Editing a minibinder against an Oleiphilus SIS domain protein

The target was an SIS domain-containing protein from an unclassified Oleiphilus.

Target sequence: MNDLSPIAKYLCDQIDIASEHITSIASETDHASTLIVDALLNDKKLLVCGLGFANPIAQIISSAFMDQYEFERPGFPAINIGLDSLNSDTSSANMIAKQIQAMGMESDVLVLISIGDEHKSFEEALTTAQEKGIKTLLINGSEDATNYMTDALIKLPTNSISNGLQLAIFACNALIKSVESKLFGAAL

Starting minibinder sequence: MVSFPSLSPKGRRAYRRIERMWEEIRRRGPRPEQIENVRFLLGRYLRGLLPDDVIDEILDEVLGR

Backbone model:
């Protein structure tokens, strides 16, 4: 027990943080999955975005929905957004908002993933989505207690980038599996 | 109604794809009310590929109505 390697101790700490928040993450993820289920059953789509370290998480979500995850089923419309602008005057935050304006339709779902302070870059995107009647979901890997006015919020309270990525992957997988279960009865 | 030999080659490929997807989904144990979700999403997958009446006939055949 006291002889755990530094790596084993690090892994234990990540597990402990995930265990501490399981109930809240599960509840928030279940609610978020209802937004997505409702959209998919009404011919709507997902717009999925993460910046920096959150980008791969966004790609996992969009790819898993568009293709398949663990069993053969129809692809669901989920578009990864957040391409860099070739116009030097356009910020990443502004480009995300422009993509939402161009591609988003009422009752679509915007899925934003933030690790650390990246949630601050999403304020324009959230405003644009809300003005268009797009449902908003934020997965927020930050100890910042800001309670965003989104339709769903999954809070992953940690200041650690690595632990935030781990928690975001847990939430991501739980979200995808919950949507599939609500649609088809698949076991989680 | 829709038999496999009467479909075009495109229709036969769509039929086999839907059949495989339904086989996988059925094993997951959807409840009766979830079958409408399955029908909608499989129909959406075929939308634009085949005429709507052909899609309905394929779904009726594969899902057993």

All structures and outcomes here were computed rather than measured, so every statement about binding is a prediction.

The first candidate carried R28Y, and the modelled interface deteriorated sharply. In the starting design, Arg28 of the binder's first helix lay against target Phe71 and Ala186. With tyrosine there, the binder could not be placed reliably. A rigid ring may have been a poor substitute for a long, flexible side chain. The starting design remained the parent, the best design so far and the basis for the next edit.

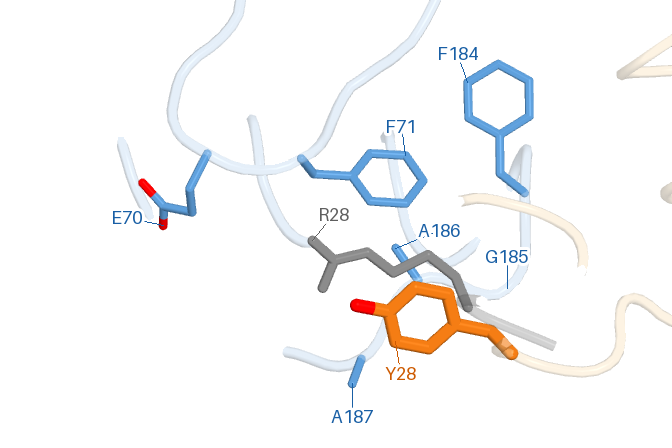
R28Y near target Phe71 and Ala186, with the old side chain in gray, the new one in orange and target residues in blue. These views use one predicted model apiece and draw its polar contacts as dashes; some don't hold up in repeat predictions, and the text doesn't count them.

With I25F/L42K, the modelled interface deteriorated severely. Binder Ile25, in the first helix, had rested on target Phe184, and Leu42, in the second, on target Pro74. No dependable arrangement emerged after the edits. Either extra bulk or a charge at a nonpolar contact could have been responsible.

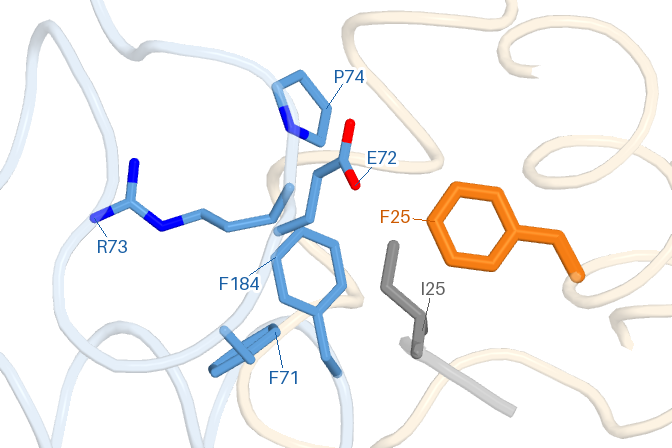
I25F beside target Phe71, Pro74 and Phe184.

I25N/V38A also made the modelled interface deteriorate greatly. Binder Ile25 and Val38 had met target Phe184 from separate helices. Making one polar and shortening the other plausibly removed nonpolar cover from that ring, although the new complex was too uncertain to show this.

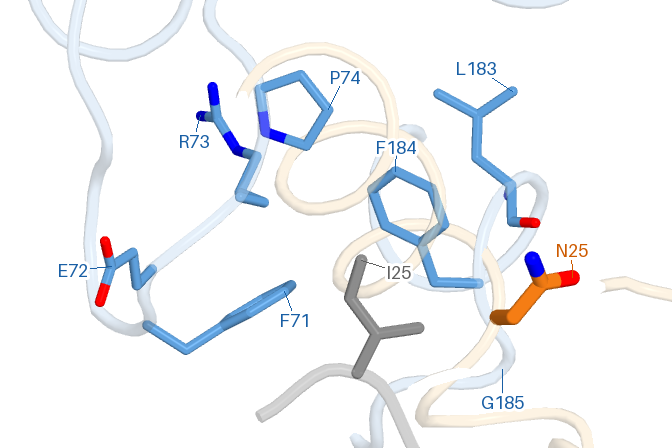
I25N with target Phe71, Leu183 and Phe184.

The modelled interface deteriorated with P30V. Pro30, in the loop between the binder's helices, had only grazed target Phe184 and Gly185. Valine made no lasting contact, and the binder sat differently on the target. Because proline restricts the backbone, its value may have lain in shaping the turn.

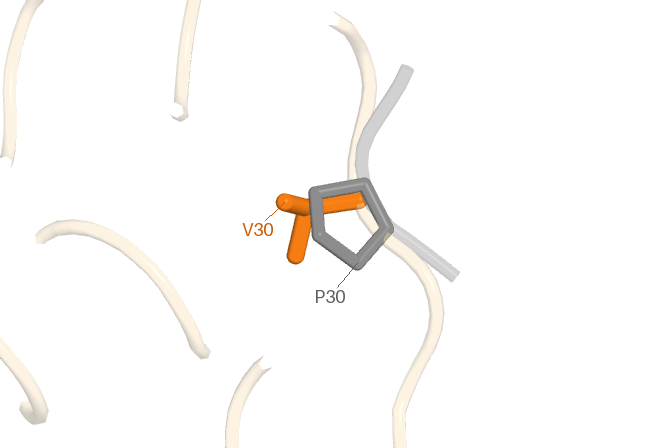
P30V in the binder's loop, with no target residue near enough to be drawn.

Next came R28K, and the modelled interface deteriorated. Lysine preserved the positive charge, but binder Arg28's contacts with target Phe71 and Ala186 gave way to an uncertain placement. Together with the tyrosine result, this suggested that arginine's reach and flat guanidinium group offered something that neither charge nor a ring supplied alone.

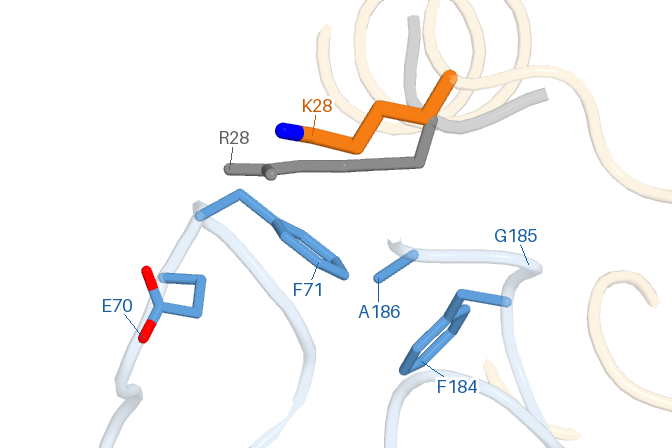
R28K near target Phe71, Gly185 and Ala186.

With F40M, the modelled interface improved. Phe40, in the binder's second helix, had touched target Leu41 and Asp43, whereas methionine touched only the leucine. Binder Arg44 gained hydrogen bonds to the backbone of target Leu40 and Leu41, while binder Asn37 lost one to the backbone of target Leu183. The slimmer, flexible methionine may have kept the nonpolar contact while letting Arg44 settle closer. This candidate became the parent.

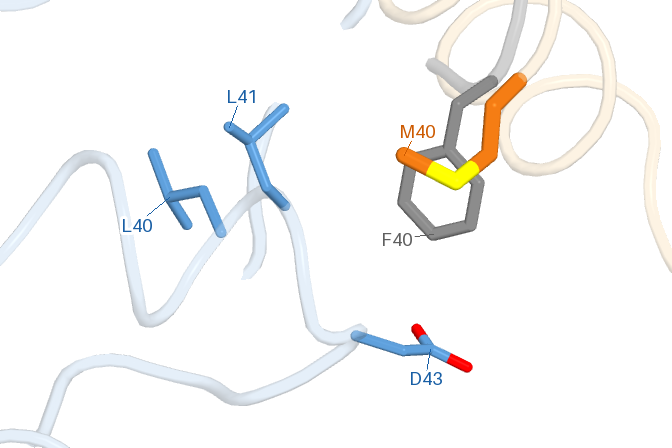
F40M beside target Leu40, Leu41 and Asp43.

R27A/L49F was made on the new parent, and the modelled interface deteriorated. Neither binder position, 27 in the first helix or 49 in a loop, contacted the target steadily before or after. Elsewhere, binder Tyr45 left target Pro74, and binder Arg47 lost its salt bridge to target Asp43. Binder Ile25 reached target Phe71, and binder Glu24 formed a hydrogen bond to the backbone of target Glu72, with their negative charges close together. The edits therefore seemed to act indirectly.

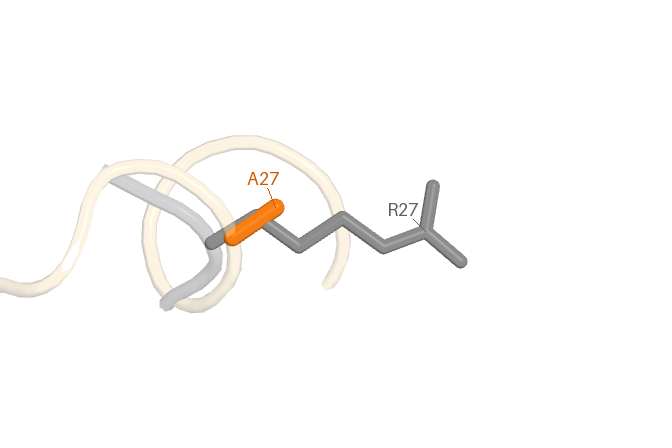
R27A in the binder's first helix, with no target residue within drawing range.

L42W made the modelled interface deteriorate steeply. Binder Leu42 had lain against target Pro74, and the tryptophan version found no convincing position on the target. The much larger side chain may have needed adjustments that this particular sequence did not provide, but there were no reliable contacts to explain the result.

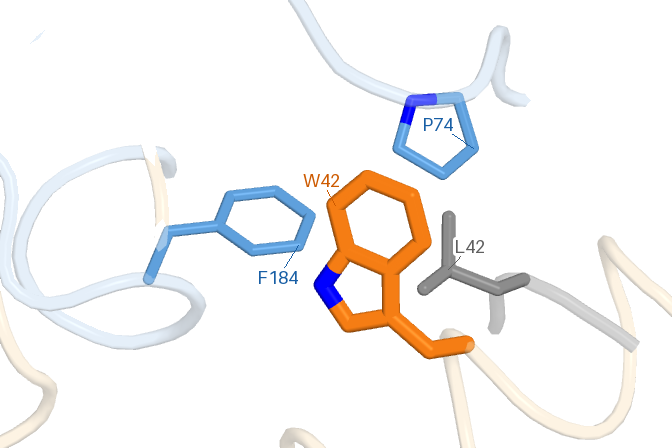
L42W with target Pro74 and Phe184.

For N37R/R44Q, the deterioration of the modelled interface was large. In the binder's second helix, Asn37 had touched target Leu41, while Arg44 had paired with target Asp43 and bonded to the backbone of target Leu40 and Leu41. Glutamine could not supply that salt bridge, a plausible cost, but the binder's placement was unresolved and the two edits could not be separated.

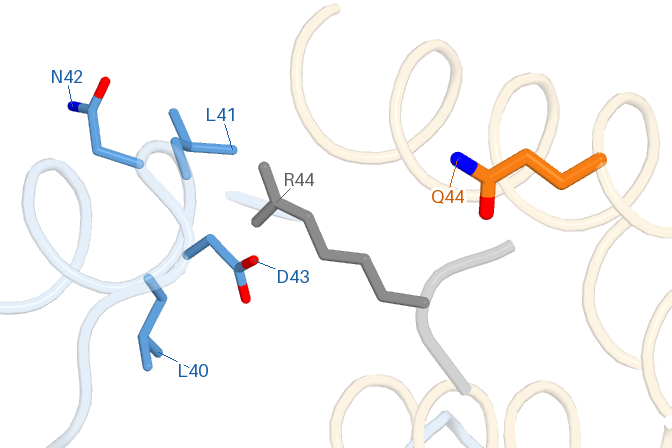
R44Q near target Leu40, Leu41 and Asp43.

R27A alone left the modelled interface essentially unchanged. Neither arginine nor alanine engaged the target steadily. Binder Glu24 again bonded to the backbone of target Glu72, close to its like charge. The earlier setback with R27A/L49F thus appeared to involve L49F, alone or in combination, more than this meeting of acids. The F40M design stayed the parent.

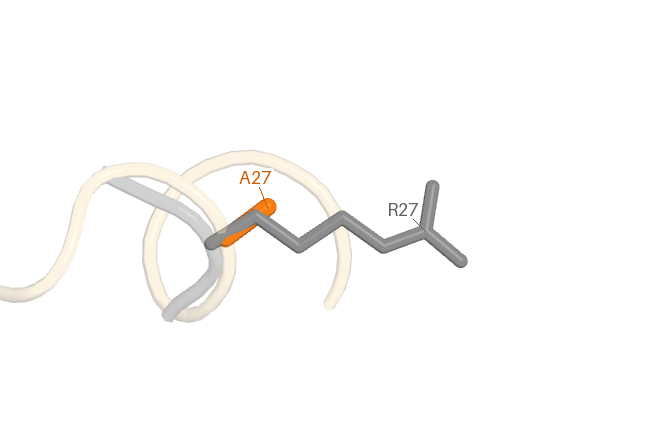
R27A, with no target residue close enough to appear.

With L42W/L49F, the modelled interface improved greatly. Where binder Leu42 had touched only target Pro74, Trp42 covered both Arg73 and Pro74, partners well suited to a broad aromatic face. Binder Arg17 gained a hydrogen bond to target Gln68, another to the backbone of target Arg73, and packing against target Glu72. Binder Met21, Arg28 and Leu41 lost contact with target Pro74, Phe71 and Phe76, respectively.

Binder position 49 still made no stable contact. Yet L42W alone had fared badly on the same parent, so the tryptophan's benefit depended on Phe49. The phenylalanine may have altered packing within the binder, though the contacts did not reveal how. Both edits joined F40M in the new parent.

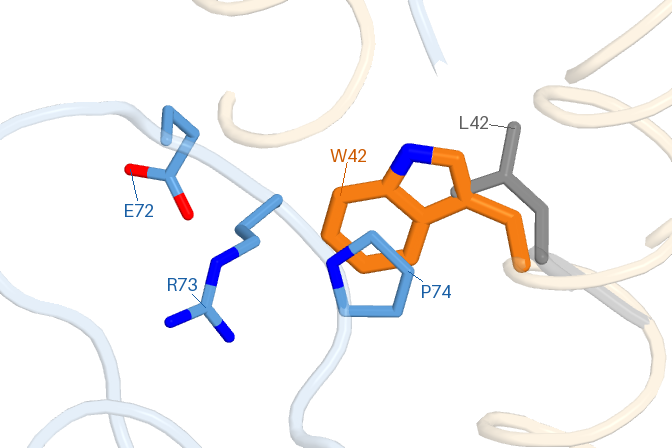
L42W beside target Glu72, Arg73 and Pro74.

The modelled interface held about level with V38T. Binder Val38 had packed against target Phe184, whereas threonine only brushed it, and binder Asn37 also lost touch with that ring. Threonine's similar branched shape may explain why its hydroxyl was tolerated. The edit was not kept.

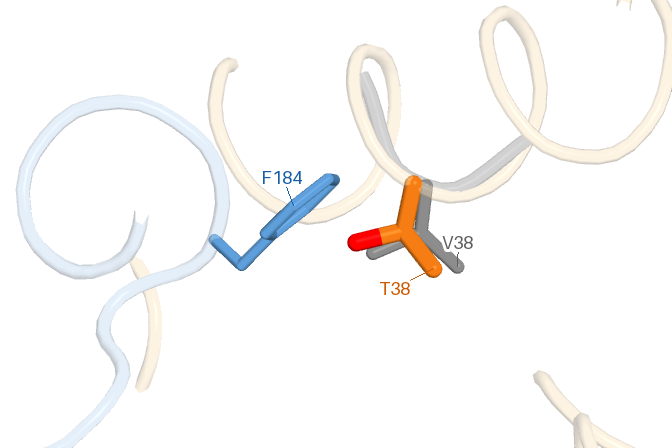
V38T next to target Phe184.

P5D/E24S likewise brought no appreciable change to the modelled interface. Binder position 5, in a loop, had no persistent target contact with either residue. In the first helix, Glu24 had leaned on target Phe71, which the shorter serine scarcely reached, while binder Met21 regained target Pro74. Neither original side chain appeared essential, and the parent was retained.

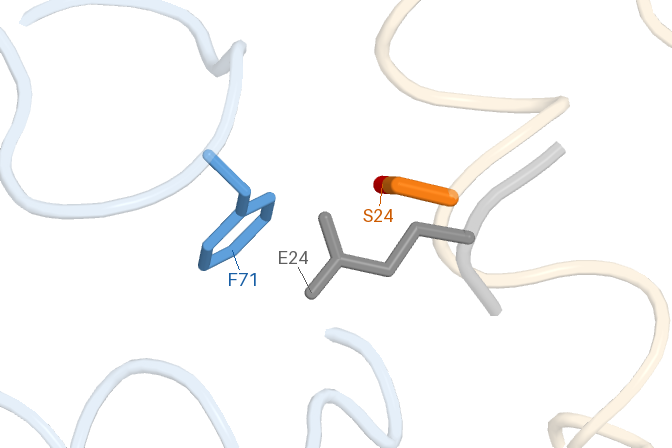
E24S next to target Phe71.

Under Q34M/W42F, the modelled interface deteriorated sharply. Gln34, in the binder's second helix, had hydrogen-bonded to the backbone of target Ser181 and Lys182. Methionine lay along target Leu183, Phe184 and Gly185 but could not replace those bonds. Binder Phe42 kept target Pro74 and lost Arg73, and binder Arg17 gave up its recently gained contacts. Binder Met21, Arg28 and Leu41 recovered their older packing, evidently without making up the difference. Either edit could have accounted for much of the loss.

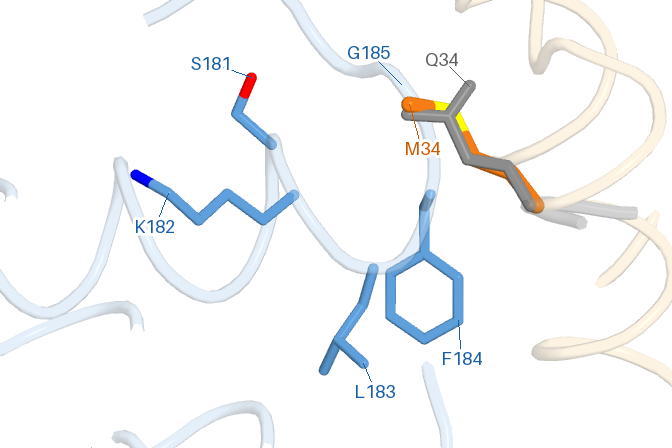
Q34M alongside target Ser181 through Gly185.

R17Y/V38G followed, and the modelled interface deteriorated severely. Arg17, in the binder's first helix, had formed a salt bridge with target Glu72 and hydrogen bonds to target Gln68 and the Arg73 backbone, while binder Val38 had rested on target Phe184. The candidate had no trustworthy placement. Tyrosine removed the charge, and glycine removed a side chain and may have loosened the helix, so both were plausible causes.

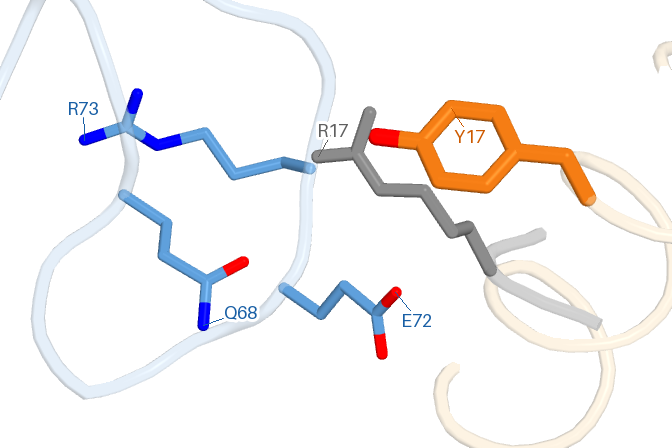
R17Y with target Gln68, Glu72 and Arg73.

The modelled interface deteriorated with R17M/L41I. Binder Met17 made no steady contact in place of arginine's polar network. In the second helix, binder Ile41 kept leucine's contacts with target Leu183 and Phe184 and added target Pro74. This pointed to the missing arginine as the likelier cause, although neither edit was tested alone.

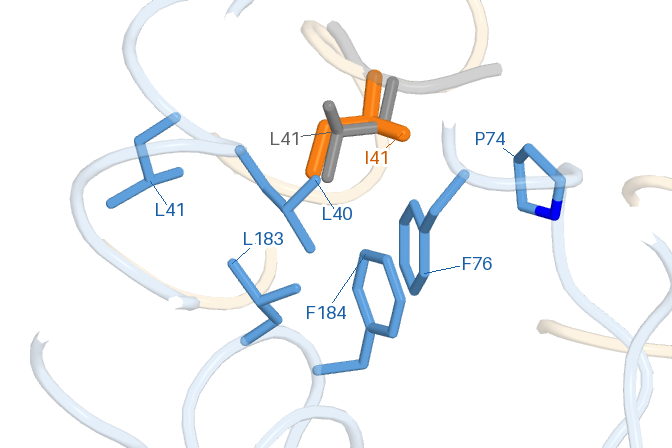
Binder edit L41I among target Pro74, Phe76, Leu183 and Phe184.

The best design overall was F40M/L42W/L49F, whose modelled interface was confidently predicted and greatly improved over that of the start.

Final sequence: MVSFPSLSPKGRRAYRRIERMWEEIRRRGPRPEQIENVRMLWGRYLRGFLPDDVIDEILDEVLGR

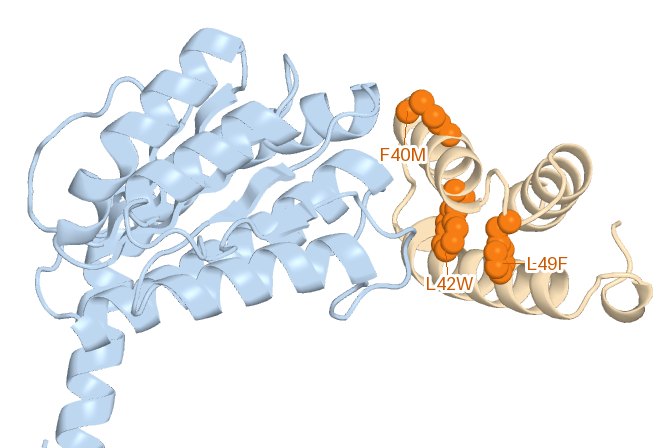
The whole final complex, with the target in pale blue, the binder in pale orange and the side chains changed by F40M/L42W/L49F as orange spheres.

Taken together, the predictions favored a binder that covered target Phe71, Pro74, Leu183 and Phe184 with nonpolar side chains from two helices. Binder Met21, Ile25, Val38 and Leu41 gathered around target Phe184, and binder Tyr45 lay on target Pro74 and Gly75. Flexible methionine was preferred to phenylalanine at binder position 40, facing target Leu41. Tryptophan at binder position 42 was favored over target Arg73 and Pro74, but only in the company of binder Phe49.

Around this nonpolar patch, the predictions favored long polar side chains. Binder Arg17 and Arg20 answered target Glu72, and binder Arg44 answered target Asp43. Binder Arg17, Arg28, Gln34, Asn37 and Arg44 also made hydrogen bonds to exposed target backbone. Alanine at binder position 27, threonine at 38 and the pair P5D/E24S were tolerated without gain.

The predictions argued against tyrosine or lysine at binder position 28, valine in place of Pro30, and L42W without L49F. On the less direct evidence of paired edits, they also disfavored giving up binder Arg17, Gln34 or Arg44, putting lysine at position 42, shrinking Val38, or making Ile25 bulkier or polar.